# Side-chain replacements in a minibinder for a Methylibium BLUF domain-containing protein

The target was a BLUF domain-containing protein from Methylibium.

Target sequence: MTTLSQFLYLSQVRGDKPFETIAEVVAEARRLNAEQSITGVLVFDGAQVCQYVEGEPGAIDALIERLVVDQRHEKLQVLHHGPLPGERRFAGWRLGYLMLDDGGDLTRFDALGGEDAIASFLEQLPWVDLEP

Starting minibinder: SKKKKSESEEEKEKKILKYMKMLNMLEKYLKKLKKRLKLKESGDPDEEFDEDDDDDEVIKKFTADDLVDIIRFFLRMYRRILKRLLQ

The predicted pose of the binder on its target:
């Protein structure tokens, strides 16, 4: 059995074109889901994104390499990258919106690392308005 | 007699107007894309879209279905932000 990888990151979307930036990320994520079985969720709060993905280690590594050189965002912060300790948490890939005044805060993760960051991110999901 | 508004109140009103304009623009664009999708499905040659429309550059980058989904996402987001500002 091949162990999957998981990857969680936080970044700030460059503020001048949020629509086109999110549209490009969604299109890429849907392609990766269909072609490479990368599953997960991206959460946007109006300025920042926090994305959790899971998949084959090689596919996740390639995604990370693209993110590192991606000029559509800045302040990329890898919160966790490592083996997925169990089965996938997501059946596909979804987009969601987090309104900060609803008790959520994408920035609370930056004091955490490893599985604690994953757990904190998952605790935020009930506050996220996920697309079907 | 005109009431003076604080600078914070003027900033809030500017945000409300901005989001209302963005909502109106996105709703019009969504209607245009849905009409385009219906024409494509029907194959009606008499209602061909003009691809020289200023909005068509965004369509060339993405599928129409993806654009509809992203527009709906931003409409939901902007409506929530506006509702919060109006409380």
């Amino acid at each position: 059995m091949t162990t999957l990888s998981q990857f969680l990151y936080l970044s700030q979307v460059r503020g001048d074109k949020p629509f086109e930036t999110i549209a490009e990320v969604v299109a890429e994520a849907r392609r990766l889901n269909a072609e490479q079985s990368i599953t997960g969720v991206l959460v946007f709060d109006g300025a920042q994104v926090c994305q959790y993905v899971e998949g084959e280690p090689g596919a996740i590594d390639a995604l990370i390499e693209r993110l590192v050189v991606d000029q559509r965002h800045e302040k990329l912060q890898v919160l966790h990258h490592g083996p997925l300790p169990g089965e996938r948490r997501f059946a596909g890939w979804r987009l969601g919106y987090l309104m900060l005044d609803d008790g959520g805060d994408l920035t609370r993760f930056d004091a955490l690392g490893g599985e604690d960051a994953i757990a904190s991110f998952l605790e935020q999901l009930p506050w996220v308005d996920l697309e079907p | 007699s005109k009431k003076k508004k604080s600078e914070s109140e003027e900033e809030k009103e500017k945000k409300i107007l901005k989001y209302m304009k963005m909502l109106n623009m996105l709703e019009k664009y969504l209607k245009k894309l849905k009409k385009r999708l219906k024409l494509k499905e029907s194959g009606d040659p008499d209602e061909e879209f003009d691809e020289d429309d200023d909005d068509d550059e965004v369509i060339k980058k993405f599928t129409a279905d993806d654009l509809v989904d992203i527009i709906r996402f931003f409409l939901r987001m902007y409506r929530r932000i506006l509702k919060r500002l109006l409380q």

All structures and binding outcomes here were computational predictions, and none was measured in an experiment.

## 1. F73->Q and M77->N

The first round changed neighbouring residues on the binder's fourth helix. F73 lay against target F44, L95, G96, Y97 and E131, while M77 touched F44 and Y97.

The variant scored far below the parent sequence, here the starting design, and had no reliable predicted binding mode. Polar amides probably covered this largely hydrophobic strand surface poorly, though the blame could not be divided between them.

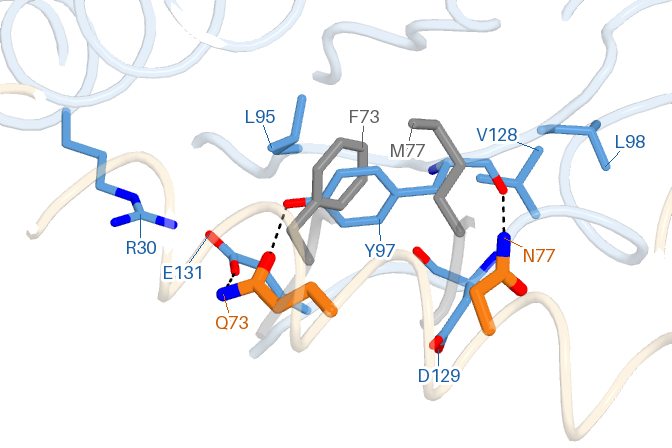
F73->Q and M77->N near target L95, Y97 and E131, with old side chains in gray, new ones in orange and target residues in blue. Dashes in these pictures mark polar contacts in a single prediction; some don't hold up in repeat predictions, and the text doesn't count them.

## 2. L67->K and R80->Y

Binder L67 only grazed target F19. Binder R80 rested against M99 and formed salt bridges with D102 and D129.

This pair also scored far below the parent sequence, and its placement on the target was uncertain. Tyrosine could not replace arginine's positive charge among the aspartates, while lysine brought a charge near an aromatic ring. Either might have been responsible.

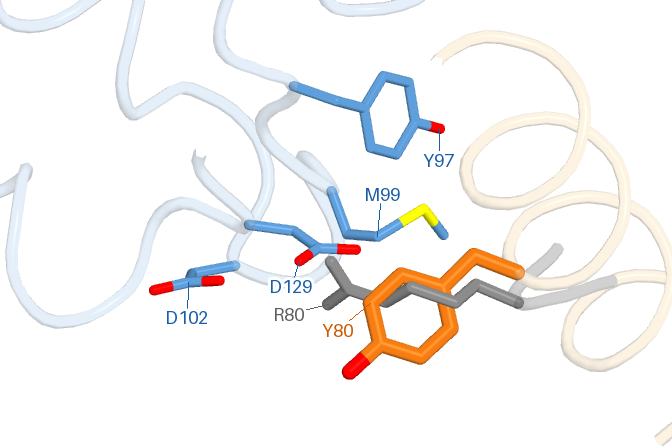
R80->Y with target Y97, M99, D102 and D129.

## 3. I71->V and R76->E

On the fourth helix, binder I71 touched target F19, and binder R76 paired with the acidic D129 and E131.

The score stayed about level with the parent sequence, which was retained. V71 brushed target A23, and E76 found no lasting partner. The binder shifted, losing the salt bridge from its D66 to target R30, while its M22, Y29 and L67 met target F19, E20 and A23, respectively. Those contacts may have offset the charge reversal.

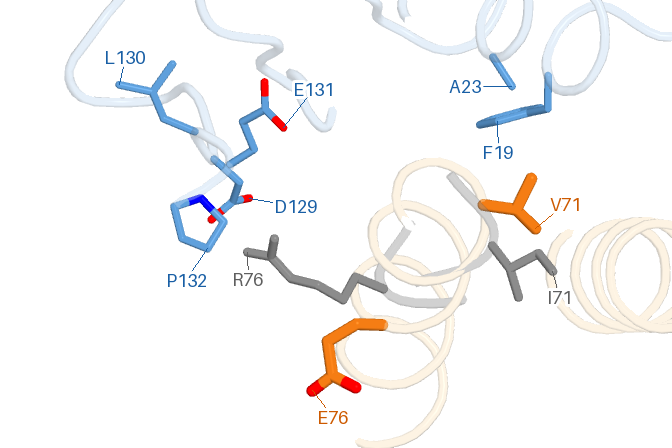
R76->E and I71->V with target F19, A23, D129 and E131.

## 4. K61->E

K61, on the binder's third helix, formed salt bridges with target E20 and E24.

Reversing its charge left the score roughly unchanged, and the replacement was not kept. E61 made no persistent contact, and the binder again moved so that its M22 and Y29 reached target F19 and E20. The lysine's salt bridges appeared dispensable when another arrangement was available.

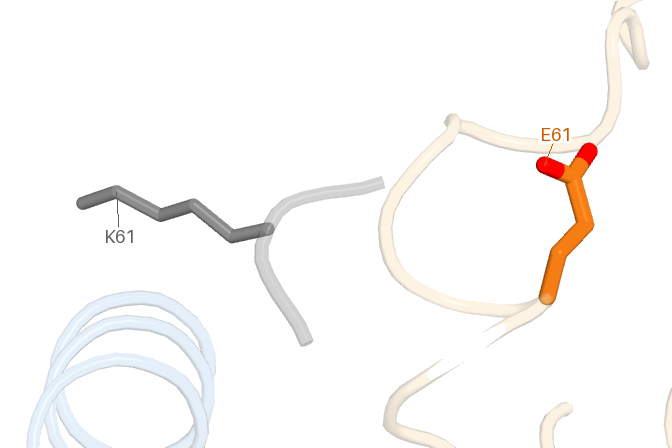
K61->E, with the old binder laid onto the new pose and no target residue close enough to be drawn.

## 5. F73->D

This round changed only binder F73, the ring covering target F44 and the L95 to Y97 stretch beside E131.

Aspartate scored far below the parent sequence, leaving no dependable model of the complex. The single replacement showed that this position mattered in its own right. A short, charged side chain would have lost the broad nonpolar contact and could have repelled target E131.

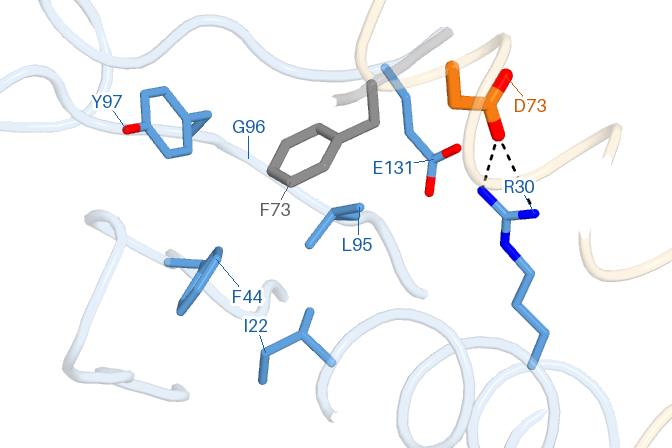
F73->D with target F44, L95, G96, Y97 and E131.

## 6. F62->M and F73->M

Binder F62 sat in the loop before the fourth helix, against target A23, E24 and A27. It was replaced together with F73, the binder's ring on the target's strand surface.

The result was a score far below the parent sequence, with no convincing docked arrangement. Methionine preserved hydrophobic character, so flat, rigid rings may have mattered at one or both positions.

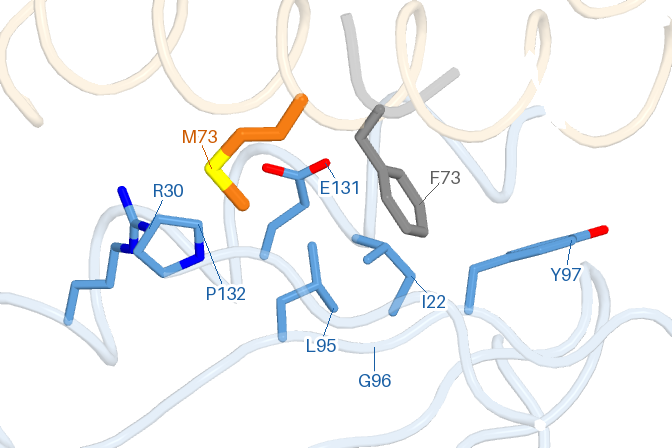
F73->M with target L95, G96, Y97 and E131.

## 7. R84->Y

Near the end of the fourth helix, binder R84 touched target M99 and made a salt bridge with D101.

With tyrosine there, the design scored far below the parent sequence and could not be placed with confidence. The lost charge or an awkward fit of the ring could have contributed, but this round did not distinguish them.

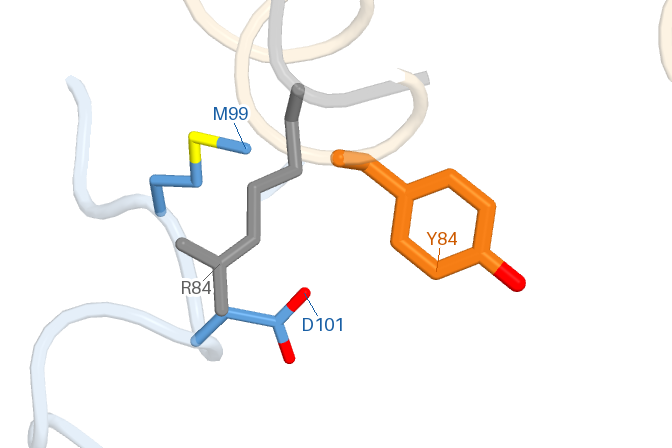
R84->Y beside target M99 and D101, with the variant laid onto the earlier design's pose.

## 8. K4->R and F73->W

Binder K4 lay in a loop near the start of the chain, without a regular target partner. Binder F73 covered target F44, L95, G96, Y97 and E131.

The pair scored about the same as the parent sequence and was set aside. R4 remained unengaged. In a shifted pose, W73 kept to target L95 through Y97 and E131, left F44, and reached D129 and L130. Of the replacements tried at 73, only this aromatic one appeared in a design that held its score, suggesting a preference for a broad ring.

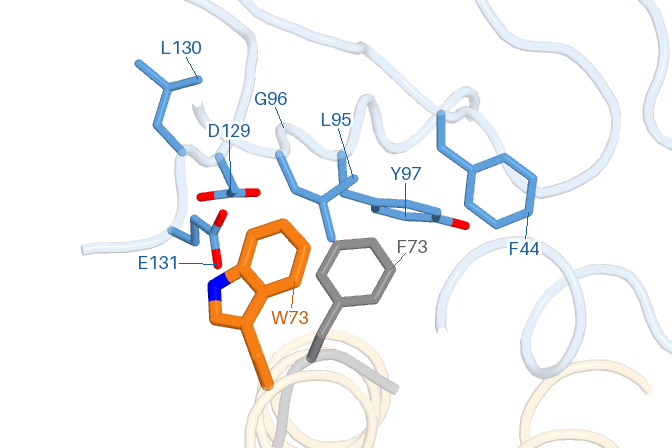
F73->W with target F44, L95, G96, Y97, D129, L130 and E131.

## 9. I71->L and F74->K

Both positions lay on the binder's fourth helix. I71 touched target F19, and F74 nestled among P18, F19, I22 and F44.

The score fell far below that of the parent sequence, and the predicted docking became unreliable. Lysine in a hydrophobic patch was the likelier cause, since burying a charge is costly and isoleucine to leucine is a mild change. Neither was tested alone.

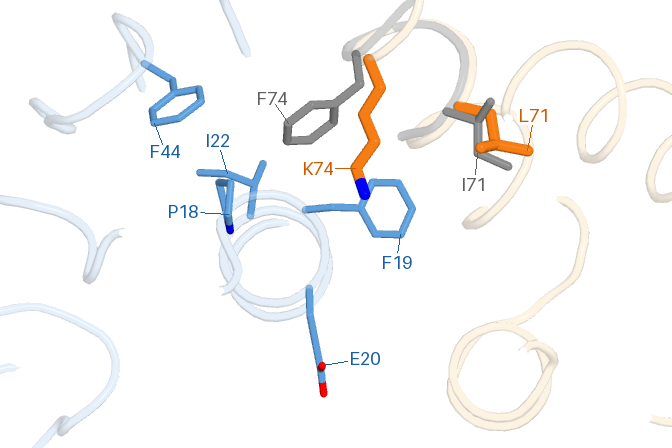
F74->K and I71->L near target P18, F19, I22 and F44, with the variant laid onto the earlier design's pose.

## 10. D69->Y

Binder D69, on the fourth helix, lay against target R30 and formed a salt bridge with it.

Tyrosine scored above the parent sequence, and this variant became the new parent. Y69 still touched target R30, but also reached V26, L95 and E131 and hydrogen bonded to the L95 backbone. Binder F73 lost its contact with E131. Spanning the target's helix and strand with a ring and a hydroxyl apparently outweighed the lost charge pair.

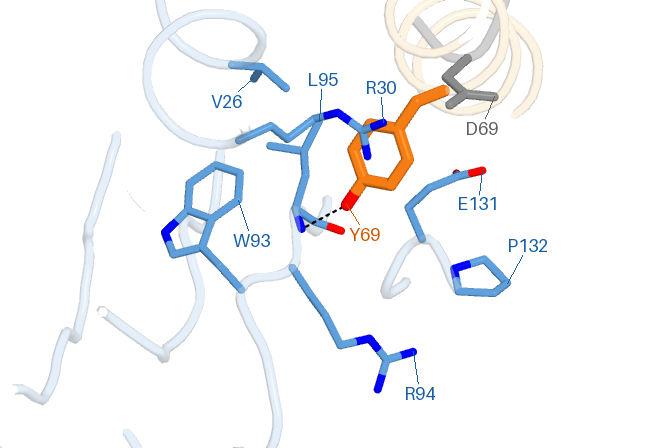
D69->Y with target V26, R30, L95 and E131.

## 11. Y69->W

This round enlarged binder Y69, which contacted target V26, R30, L95 and E131 and hydrogen bonded to the L95 backbone.

Tryptophan scored far below the parent sequence and yielded no trustworthy pose. Being aromatic was evidently insufficient here. The wider indole may have fitted poorly, and it lacked tyrosine's hydroxyl.

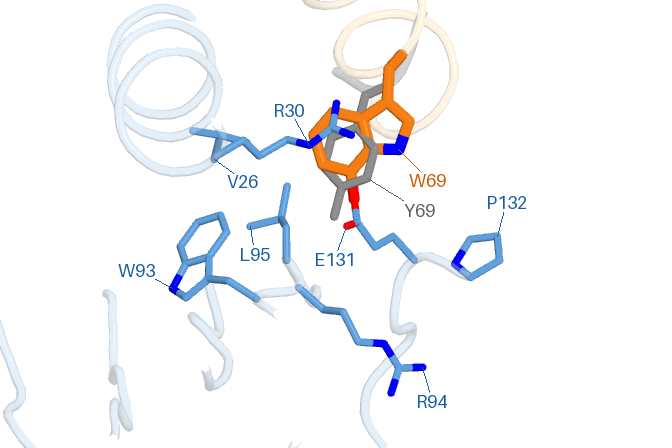
Y69->W with target V26, R30, L95 and E131.

## 12. V58->F and F62->L

V58, on the binder's third helix, touched target E20. The binder's loop residue F62 lay along target A23, E24 and A27.

Together the replacements scored below the parent sequence. F58 took up contact with target A23 and E24, whereas L62 merely skimmed A27. Binder I70 and F74 also lost touch with target F19 and P18, respectively. A ring at 58 seemed an incomplete substitute for one at 62.

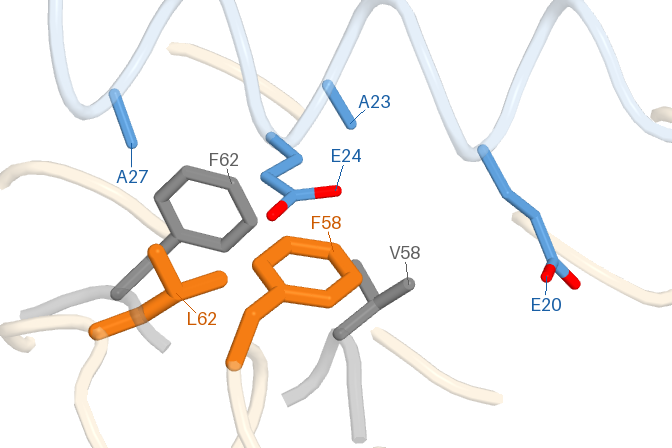
V58->F and F62->L near target E20, A23, E24 and A27, with the old binder laid onto the new pose.

## 13. A64->P and Y69->A

A64, at the start of the binder's fourth helix, had no consistent target contact. Binder Y69 linked target V26 and R30 with L95 and E131.

This variant scored far below the parent sequence, with its position on the target unresolved. Alanine was too short to reproduce the tyrosine's contacts, a plausible explanation, although proline could also have altered the local backbone.

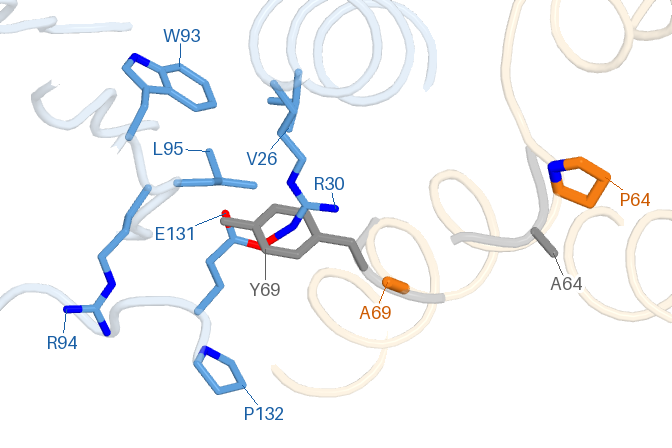
Y69->A and A64->P, with target V26, R30, L95 and E131.

## 14. V58->M and F62->L

The replacements again fell on binder V58, next to target E20, and binder F62, against A23, E24 and A27.

The design scored far below the parent sequence, and no credible binding mode emerged. It differed from the round 12 variant only at 58, so phenylalanine there may have partly compensated for L62 in a way methionine could not.

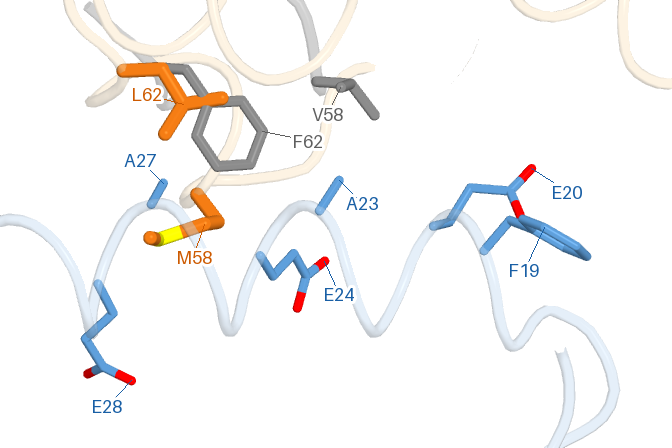
F62->L and V58->M with target E20, A23, E24 and A27.

## 15. F62->Y and R84->I

Binder F62 covered target A23, E24 and A27. In the current parent, binder R84 touched target D101 and formed salt bridges with D101 and D102.

The combination scored above the parent sequence and was carried forward. Y62 preserved the ring's contacts and added a hydrogen bond to the backbone of target E24, while I84 lay against M99 and D101. On the binder's first helix, M25 gained contact with target P18, and Y29 with E20 and A23, although binder I70 left F19 and V26.

Either replacement could have supplied the gain. Position 84 did not need a positive charge in this setting, which made ring shape a plausible factor in round 7.

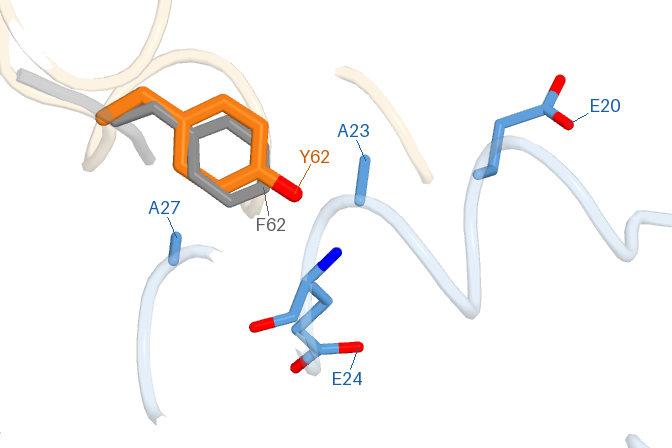
F62->Y with target E20, A23, E24 and A27.

## 16. K15->R and E48->M

K15, on the binder's first helix, touched target D101 and formed a salt bridge with it. E48, on its second helix, made no sustained target contact.

This pair scored above the parent sequence and took its place. R15 kept the salt bridge, and M48 stayed off the interface. Binder Y19 gained a hydrogen bond to target D101, and binder M22 reached M99. Arginine may have helped seat the first helix, but an indirect effect of M48 could not be excluded.

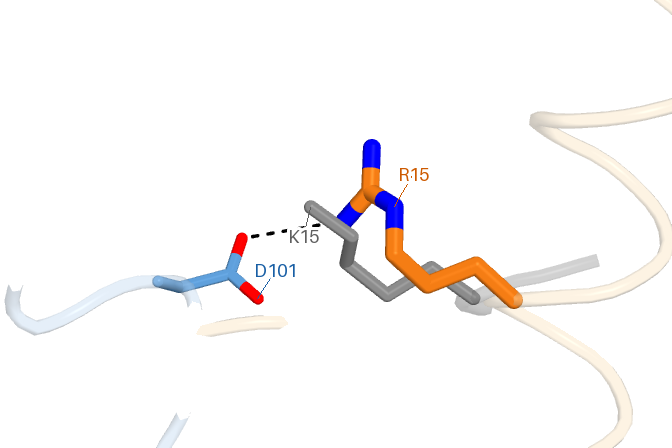
K15->R with target D101.

## 17. L26->Q and I84->Y

Binder L26, on the first helix, leaned on target F19. Binder I84 contacted target M99 and D101.

The variant scored below the parent sequence and was dropped. Q26 still touched target F19, and Y84 extended its reach to D102. However, binder R15 lost its salt bridge to D101 as binder K18 gained one, and binder M22 left M99. The ring may have disturbed this corner, consistent with round 7, or the polar glutamine may have suited F19 less well.

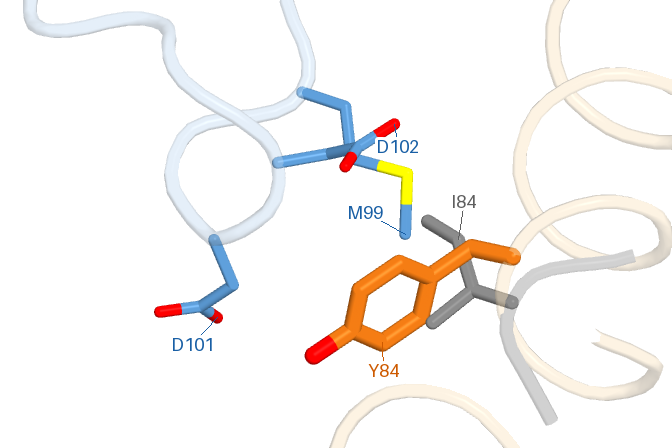
I84->Y with target M99, D101 and D102.

## 18. K4->R and V58->L

Binder K4 still had no stable target partner, while binder V58 now touched target E24.

The score was about level with the parent sequence, so neither replacement was adopted. R4 stayed unengaged and L58 touched the same glutamate. Both changes preserved the chemistry, and neither added a contact.

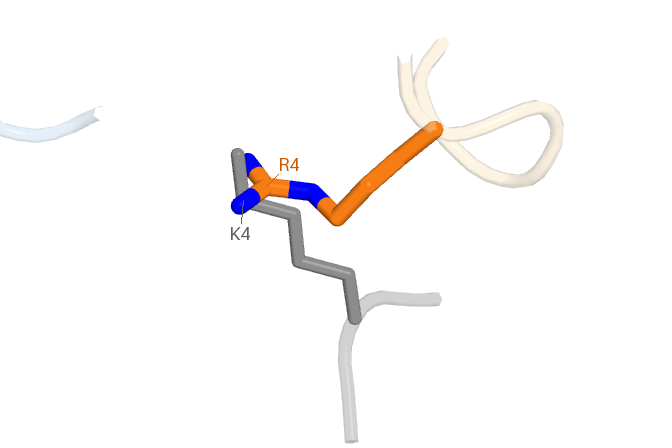
K4->R, with the old binder laid onto the new pose and no target residue close enough to be drawn.

## The resulting design and what the target wants

The best design came from round 16 and carried K15->R, E48->M, F62->Y, D69->Y and R84->I. It scored far above the starting design, and its interface was predicted with confidence.

Final sequence: SKKKKSESEEEKEKRILKYMKMLNMLEKYLKKLKKRLKLKESGDPDEMFDEDDDDDEVIKKYTADDLVYIIRFFLRMYRRILKILLQ

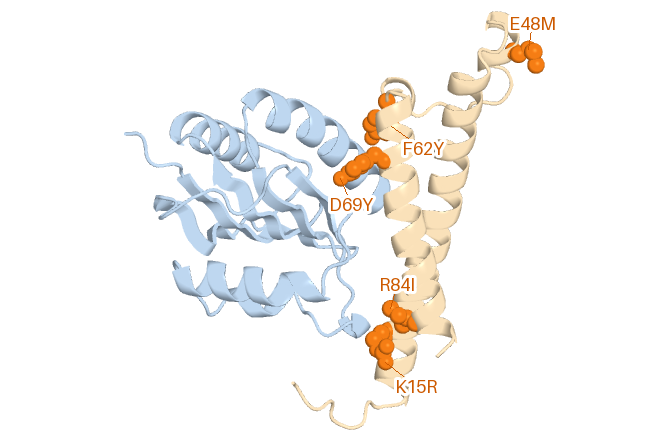
The whole final complex, with the target in pale blue, the binder in pale orange and side chains that differ from the start as orange spheres.

The predictions favored an interface built around aromatic side chains. Binder position 69 did best with tyrosine, spanning target V26, R30, L95 and E131, and this was the only gain traced to a single replacement. Position 73 suited phenylalanine or tryptophan over target L95 to Y97. Position 62 appeared to need a ring along target A23, E24 and A27, with tyrosine adding a backbone hydrogen bond.

Around these rings, the models favored nonpolar cover. Binder M22, M25, L26, Y29, F74 and M77 surrounded target F19, while binder M77, I81 and I84 met target M99. Charged partners completed the predicted interface: binder R15 with target D101, R80 with D102, R76 with D129 and E131, and D66 with R30. Not every salt bridge was essential, as designs with charge reversals at 61 or 76 held their scores.

The predictions argued most directly against aspartate at binder position 73, tryptophan at 69 and tyrosine at 84. Evidence from paired replacements also discouraged polar residues at 74 and 77, nonaromatic residues at 62, and removing the arginine at 80.